# Side-chain requirements of an antibody interface with a PqqD family protein

The starting design is an antibody Fv modelled against a strand and a neighbouring helix of a PqqD family protein from Candidatus Roizmanbacteria.

Target sequence: MRMKQKKIKINKGFVYQDVEDEMIIFDSENSVLLTFNETAAFIFKKLSKGVDVEKINTTLVKTYDVTEKVARKDINNLIGALLKKKIISE

Starting design: VH: DVKLQESGGGLVQPGGSLKLSCAASGFTFSDYDMSWVRQTPEKRLEWVAYITSNSGVTYYPDTVKGRFTISRDNAKNTLYLQMNSLKEDTAMYYCARVDIDEGDEETFAVWGAGTTVTVSS VL: DIQMTQSPSSLSASLGGKVTITCKASQDVSNYLAWYQHKPGKGPRLLIHYASTLQPGIPSRFSGSGSGRDYSFSISNLEPEDIATYYCLQSESYFTFGGGTKLEIK

Predicted structure:
Amino acid sequence: MRMKQKKIKINKGFVYQDVEDEMIIFDSENSVLLTFNETAAFIFKKLSKGVDVEKINTTLVKTYDVTEKVARKDINNLIGALLKKKIISE
Amino acid sequence: DVKLQESGGGLVQPGGSLKLSCAASGFTFSDYDMSWVRQTPEKRLEWVAYITSNSGVTYYPDTVKGRFTISRDNAKNTLYLQMNSLKEDTAMYYCARVDIDEGDEETFAVWGAGTTVTVSS
Amino acid sequence: DIQMTQSPSSLSASLGGKVTITCKASQDVSNYLAWYQHKPGKGPRLLIHYASTLQPGIPSRFSGSGSGRDYSFSISNLEPEDIATYYCLQSESYFTFGGGTKLEIK
């Protein structure tokens, strides 16, 4: 039985813009430019809408023809990176 | 034997472009984030680009944003740095493997010997 | 962004002696502080991470300490191979190196 996931909030100080199927994010406090590729942008957009991680995993597997193991690793790595850079919070 | 080897440095004119490569061996390249760090003629070390292990996210400081692009080919165990619109970019460029511990500390744990880029008018 | 002030910029010491180098951050870096050794013709070498944790294979005469904004790095029992430039790196918020310390042994 899986516990209910906390909603992830996007913190202030970040400006983002879609560029085709990718995303550009500017960290205004640190003057750093970030780019997300197609799969990272997809995951991030779903997270920002409060979509459950397990549902994101299922959708990612279907949409991008990747294994569940690869998709879960990509989701967890992105969440970890975003938390470390304080782009999101739990 | 863990090894990083940079190549592609040289002399370029202001406004020119250059692409650096870094060949990795002795470890599972696709498990690691990677970075480029440069040493200026004044002997300062400056981080210039970062890429996650799956290429999902790249980061750049303001000094190079819009001019530099980091990329990787995990099938070839190779990291790249495309440098455009070169100006105050003369430096020794190092490829570095990023190690991330349980506390999410990012360190540049493995380095190459570097490749020199000289921007000369 | 985070500024790192490293002191001194150069120093000279005797074999078998001890030296201490400091780095001060413009804000708290929560021990996300590493120390590197750099010799001409080679890439930098990671010595210490997380303020005080010695990398595997690094001699115990290298040590680090500190917290918050204030960090120190020491080499005891100086050997000729310790001639190098030393840098701190904060990784709490992206990456900022200290200005470096050139060590000579007389």

All structures and binding outcomes here are computed, not measured. Antibody residues are labelled HC (heavy chain) or LC (light chain) and numbered sequentially along each chain; unlabelled residues belong to the target.

CDR-H2 and the adjoining framework run alongside the strand, with HC Gly56, HC Thr58, HC Tyr60 and HC Asp62 forming backbone hydrogen bonds to Asn37, Thr35, Leu33 and Ser31, respectively. HC Val57 rests on Phe36, while HC Tyr59 and LC Tyr94 both meet Lys85. Salt bridges join HC Asp31 to Lys73, HC Glu106 to Lys85, and LC Glu92 to Lys86. This design is the first baseline, and any design that improves on the baseline replaces it.

## 1. HC G56M

Under HC G56M, interaction with the target is predicted to be favoured. Methionine keeps glycine's backbone bond to Asn37 and adds packing against Asn37, Ala40, Asp74 and Leu78. Covering this partly hydrophobic patch apparently outweighs losing the HC Asp31 salt bridge and an HC Ser55 bond to Asn37. The edit is carried forward.

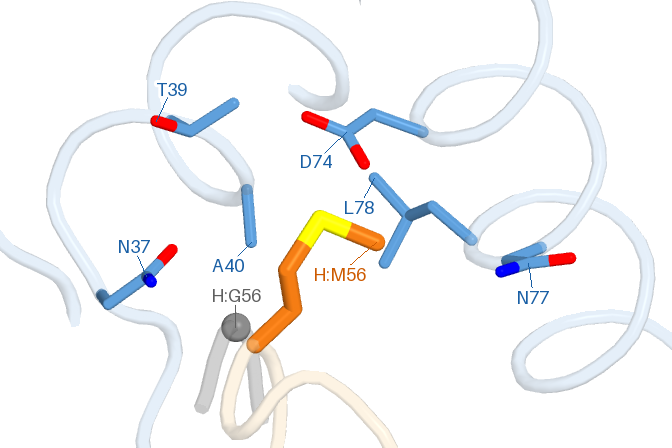
HC G56M, with the old residue in gray, the new in orange, and target residues including Asn37, Ala40 and Leu78 in blue. Only one of the repeated predictions is pictured each time, with dashes for its possible hydrogen bonds; a bond that most other predictions lack is treated as absent in the text.

## 2. HC M56S, LC S93Y and LC F95Y

Against the baseline, this combination likely ties on predicted binding. HC Ser56 retains the backbone bond but gives up methionine's packing. LC Tyr93 trades a hydrogen bond to Asn30 for contact with Lys86, and LC Tyr95 gains a hydrogen bond to Lys85. These gains may offset the loss, and the baseline stands.

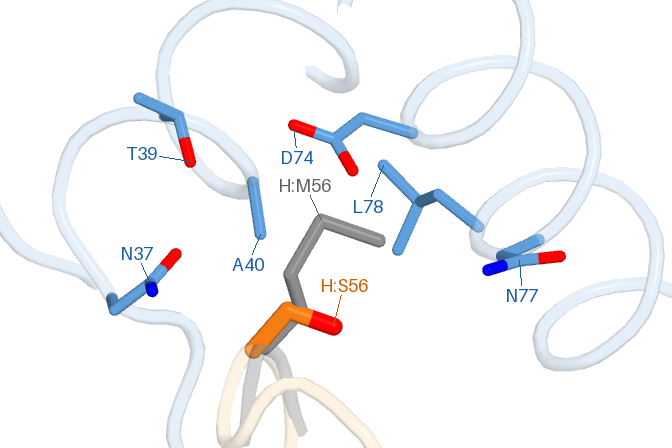
HC M56S beside Asn37, Ala40, Asp74 and Leu78.

## 3. LC E92Y, LC S93V and LC F95P

By the model's reckoning, this design binds more strongly than the baseline. LC Tyr92 replaces the Lys86 salt bridge with packing, and LC Val93 leaves Asn30 to lie against Lys85 and Lys86. Backbone hydrogen bonds now link LC Ser91 and LC Tyr92 to Lys84, and LC Val93 to Lys85, although LC Tyr94 loses Asp27. LC Pro95 makes no persistent contact but might reshape the loop. No edit can be credited alone, and all three join the baseline.

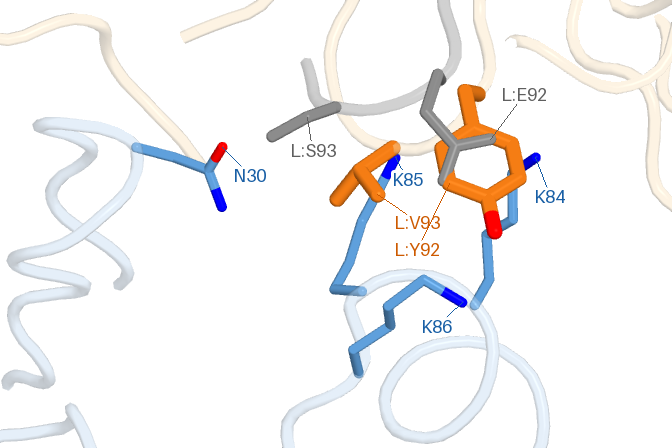
LC S93V and LC E92Y with Asn30, Lys84, Lys85 and Lys86.

## 4. HC S53N, HC Y59W and LC Y32F

With these edits, binding is expected to be essentially unaffected. HC Trp59 preserves tyrosine's contacts with Leu34 and Lys85 and adds Val32, suggesting that either aromatic ring serves. HC Asn53 and LC Phe32, like their predecessors, only graze Asn77 and Lys84, respectively. None is retained.

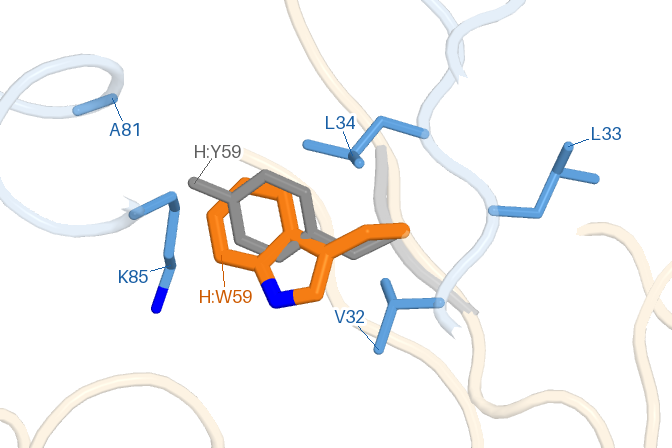
HC Y59W beside Val32, Leu34 and Lys85.

## 5. HC M56G

Against the baseline, HC M56G likely loses on modelled binding. The backbone bond survives and HC Ser55 regains Asn37, but packing against Asn37, Thr39, Ala40, Asp74 and Leu78 disappears. This isolated reversal supports a contribution from the methionine side chain, which stays.

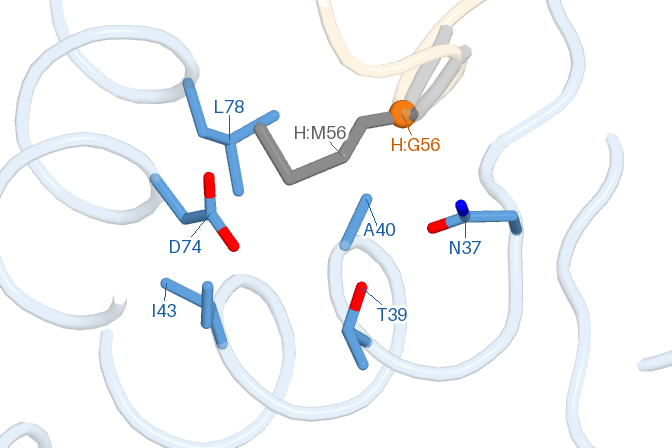
HC M56G among Asn37, Thr39, Ala40, Asp74 and Leu78.

## 6. HC V57I

The model rates HC V57I about as good a binder as the baseline. Isoleucine keeps valine's contact with Phe36 and also reaches Leu78. The site seems to accommodate the extra carbon without rewarding it, and valine remains.

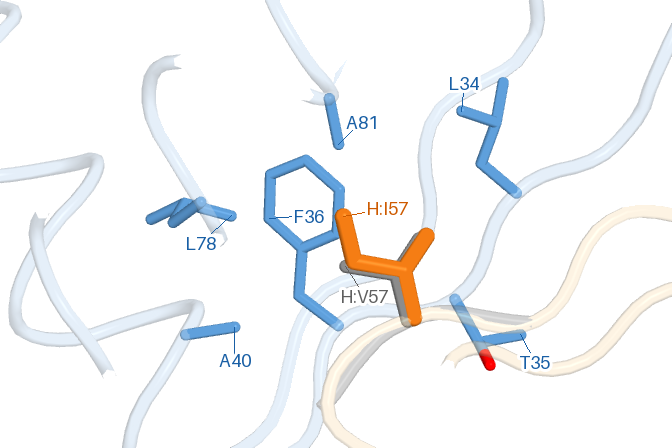
HC V57I near Phe36 and Leu78.

## 7. HC N54D, HC Y59P and HC D104Q

Under these edits, the predicted interaction is strongly disfavoured. HC Asp54 loses the hydrogen bond to Asp74, plausibly through charge repulsion. HC Pro59 abandons Leu34 and Lys85 and may distort the paired backbone, while HC Met56 loses Thr39. HC Gln104 exchanges Lys84 for Lys46 and Lys55, suggesting a shifted pose. The causes cannot be separated, and the design is discarded.

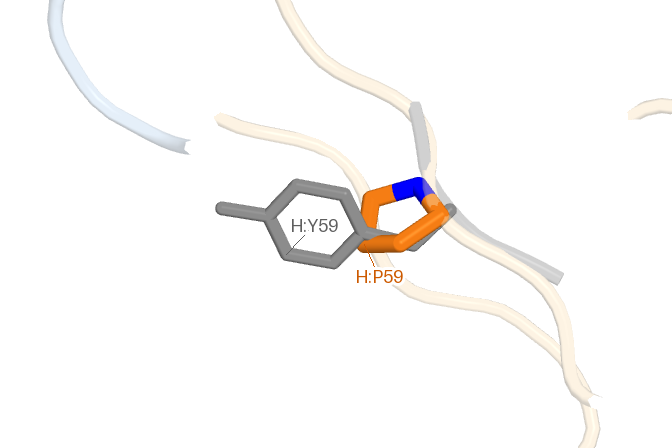
HC Y59P, with the old binder laid onto the new pose and no target residue close enough to draw.

## 8. HC T58Y

HC T58Y likely matches the baseline in computed binding. Tyrosine replaces threonine's side-chain hydrogen bond to Thr35 with packing and a hydrogen bond to Glu22. The backbone bond to Thr35 persists and may matter more than either side chain. Threonine is kept.

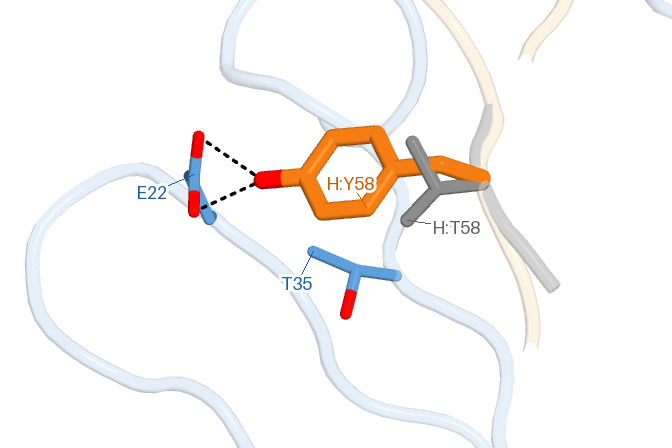
HC T58Y with Glu22 and Thr35.

## 9. HC V57T, LC Y32W and LC Y94L

By the model's estimate, this design is a far weaker binder. It cannot be placed reliably, so its contacts are unknown. HC Thr57 introduces a hydroxyl where valine met Phe36, LC Leu94 removes a ring that touched Asn30, Val32 and Lys85, and LC Trp32 enlarges a peripheral residue. Any could contribute, and none is adopted.

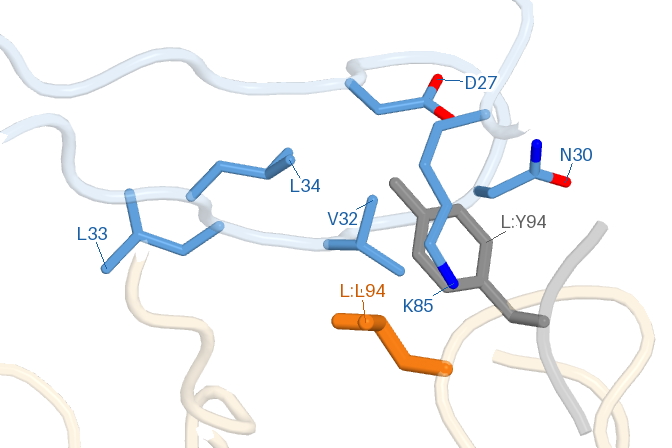
LC Y94L with Asn30, Val32 and Lys85.

## 10. HC V57I, LC Y92R and LC V93I

These edits leave the predicted interaction about the same. HC Ile57 again reaches Leu78, and LC Ile93 preserves valine's contacts. LC Arg92 loses tyrosine's hold on Lys84 and Lys86, LC Ser91 loses Lys84, and HC Met56 loses Thr39. Those contacts may be dispensable or compensated. The baseline is unchanged.

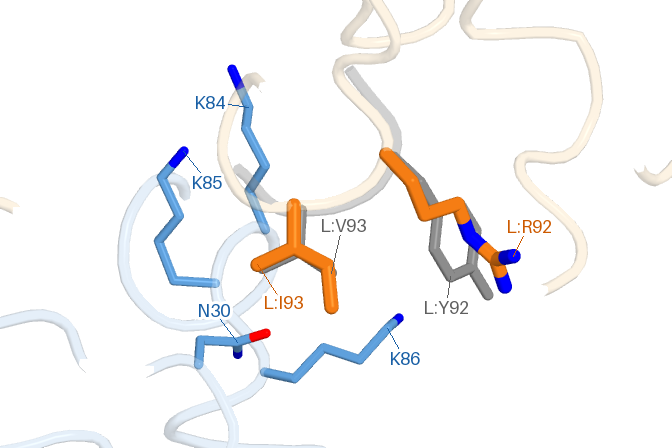
LC V93I and LC Y92R near Lys84, Lys85 and Lys86.

## 11. HC M56G, LC Y92E and LC V93S

Against the baseline, this triple reversal likely loses heavily on predicted binding. HC Gly56 sheds methionine's packing, and the LC edits remove packing and backbone bonds along Lys84 to Lys86. The LC Glu92 salt bridge and the LC Tyr94 bond to Asp27 return without compensating. The loss exceeds that of design 5, suggesting that LC Tyr92 and LC Val93 contribute as a pair. The baseline stands.

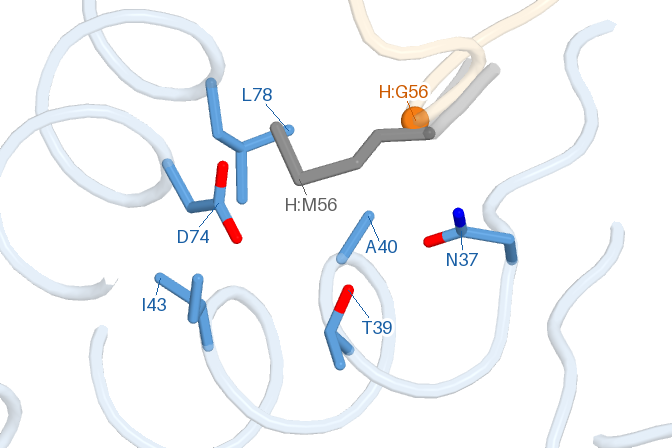
HC M56G beside Asn37, Ala40, Asp74 and Leu78.

## 12. HC V57A, HC Y59E and LC Y94N

The model judges this design a much weaker binder and finds no dependable pose. The edits shrink or make more polar the side chains that covered Val32, Leu34, Phe36 and Lys85. Lost hydrophobic packing is a plausible cause, inferred from the old contacts alone. The edits are dropped.

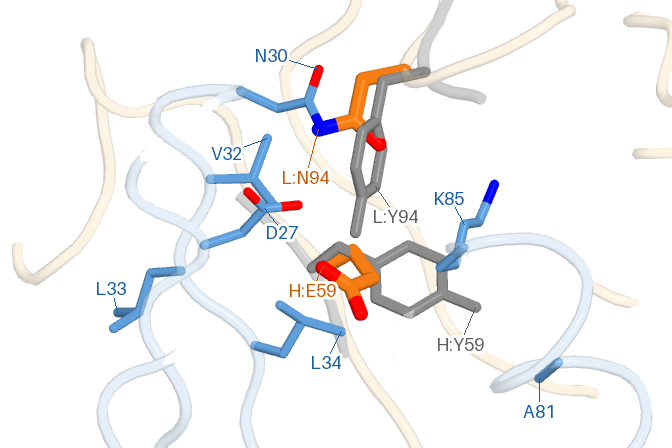
HC Y59E and LC Y94N, laid onto the earlier design's pose, near Val32, Leu34 and Lys85.

## 13. HC S55R, HC Y59D and LC S91D

Under this combination, binding is computed to be strongly disfavoured. HC Asp59 still touches Leu34 and forms a salt bridge with Lys85, LC Asp91 forms one with Lys84, and HC Arg55 remains marginal. However, the HC Glu106 salt bridge disappears, as do backbone bonds from HC Asp104 to Lys84 and LC Val93 to Lys85. The new carboxylates may compete with the lysines' existing partners. The design is set aside.

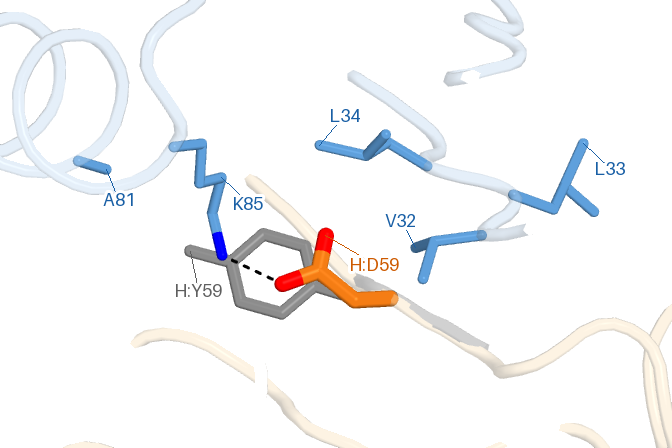
HC Y59D beside Leu34, Ala81 and Lys85.

## 14. HC M56F

HC M56F likely ties with the baseline on modelled binding. Phenylalanine keeps the backbone bond and methionine's packing partners except Leu78. The patch therefore seems to accept different large hydrophobic side chains. Methionine is retained.

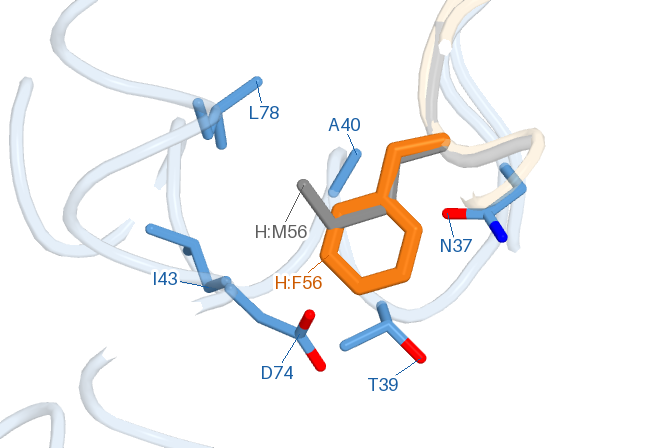
HC M56F among Asn37, Thr39, Ala40 and Asp74.

## 15. HC D104Q

By the model's reckoning, HC D104Q binds about as well as the baseline. The backbone hydrogen bond to Lys84 persists without the negative charge, so this edit alone is unlikely to explain design 7. Aspartate stays.

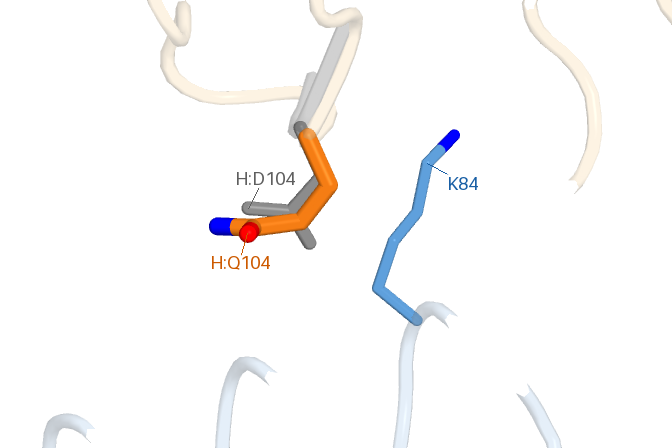
HC D104Q beside Lys84.

## 16. HC T58A, HC D101S and LC T53S

With these edits, the expected interaction is essentially unaffected. HC Ala58 loses the side-chain hydrogen bond to Thr35 but keeps the backbone one, consistent with design 8. The other edited residues have no lasting target contact before or after. None is carried forward.

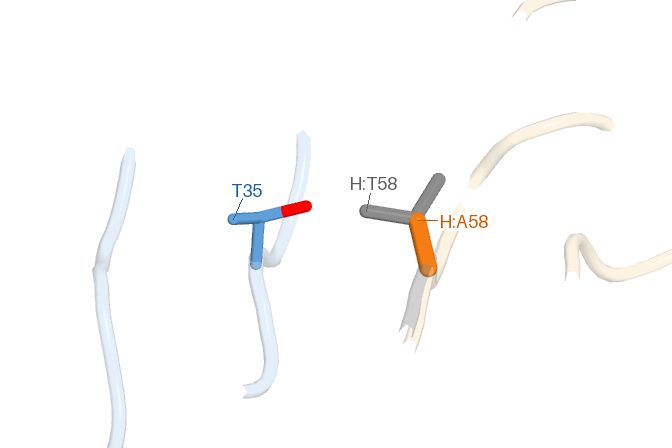
HC T58A beside Thr35.

## The final design and the target's preferences

The best design is design 3, which carries HC G56M, LC E92Y, LC S93V and LC F95P. It is predicted to bind far better than the start, with a confidently modelled interface.

Final design: VH: DVKLQESGGGLVQPGGSLKLSCAASGFTFSDYDMSWVRQTPEKRLEWVAYITSNSMVTYYPDTVKGRFTISRDNAKNTLYLQMNSLKEDTAMYYCARVDIDEGDEETFAVWGAGTTVTVSS VL: DIQMTQSPSSLSASLGGKVTITCKASQDVSNYLAWYQHKPGKGPRLLIHYASTLQPGIPSRFSGSGSGRDYSFSISNLEPEDIATYYCLQSYVYPTFGGGTKLEIK

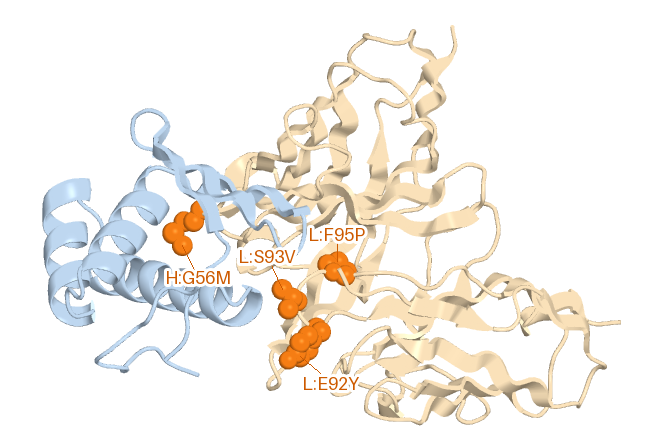
The final complex, with the target pale blue, the binder pale orange, and side chains that differ from the start as orange spheres.

The predictions favour a binder that pairs its backbone with the target from Ser31 to Asn37 and packs side chains around that pairing. HC position 56 benefits from a large hydrophobic residue, methionine or phenylalanine. HC position 57 suits valine or isoleucine against Phe36, whereas HC position 58 tolerates small and large residues. Aromatic rings at HC position 59 and LC position 94 appear worth keeping, although they are only ever removed alongside other edits.

Along Lys84 to Lys86, the predictions favour packing and backbone hydrogen bonds from CDR-L3, as in the loop bearing LC Tyr92, LC Val93 and LC Pro95, with the HC Glu106 salt bridge intact. They argue against adding acidic residues simply because lysines are nearby, placing proline in the paired strand, or exchanging the central hydrophobic side chains for small or polar ones.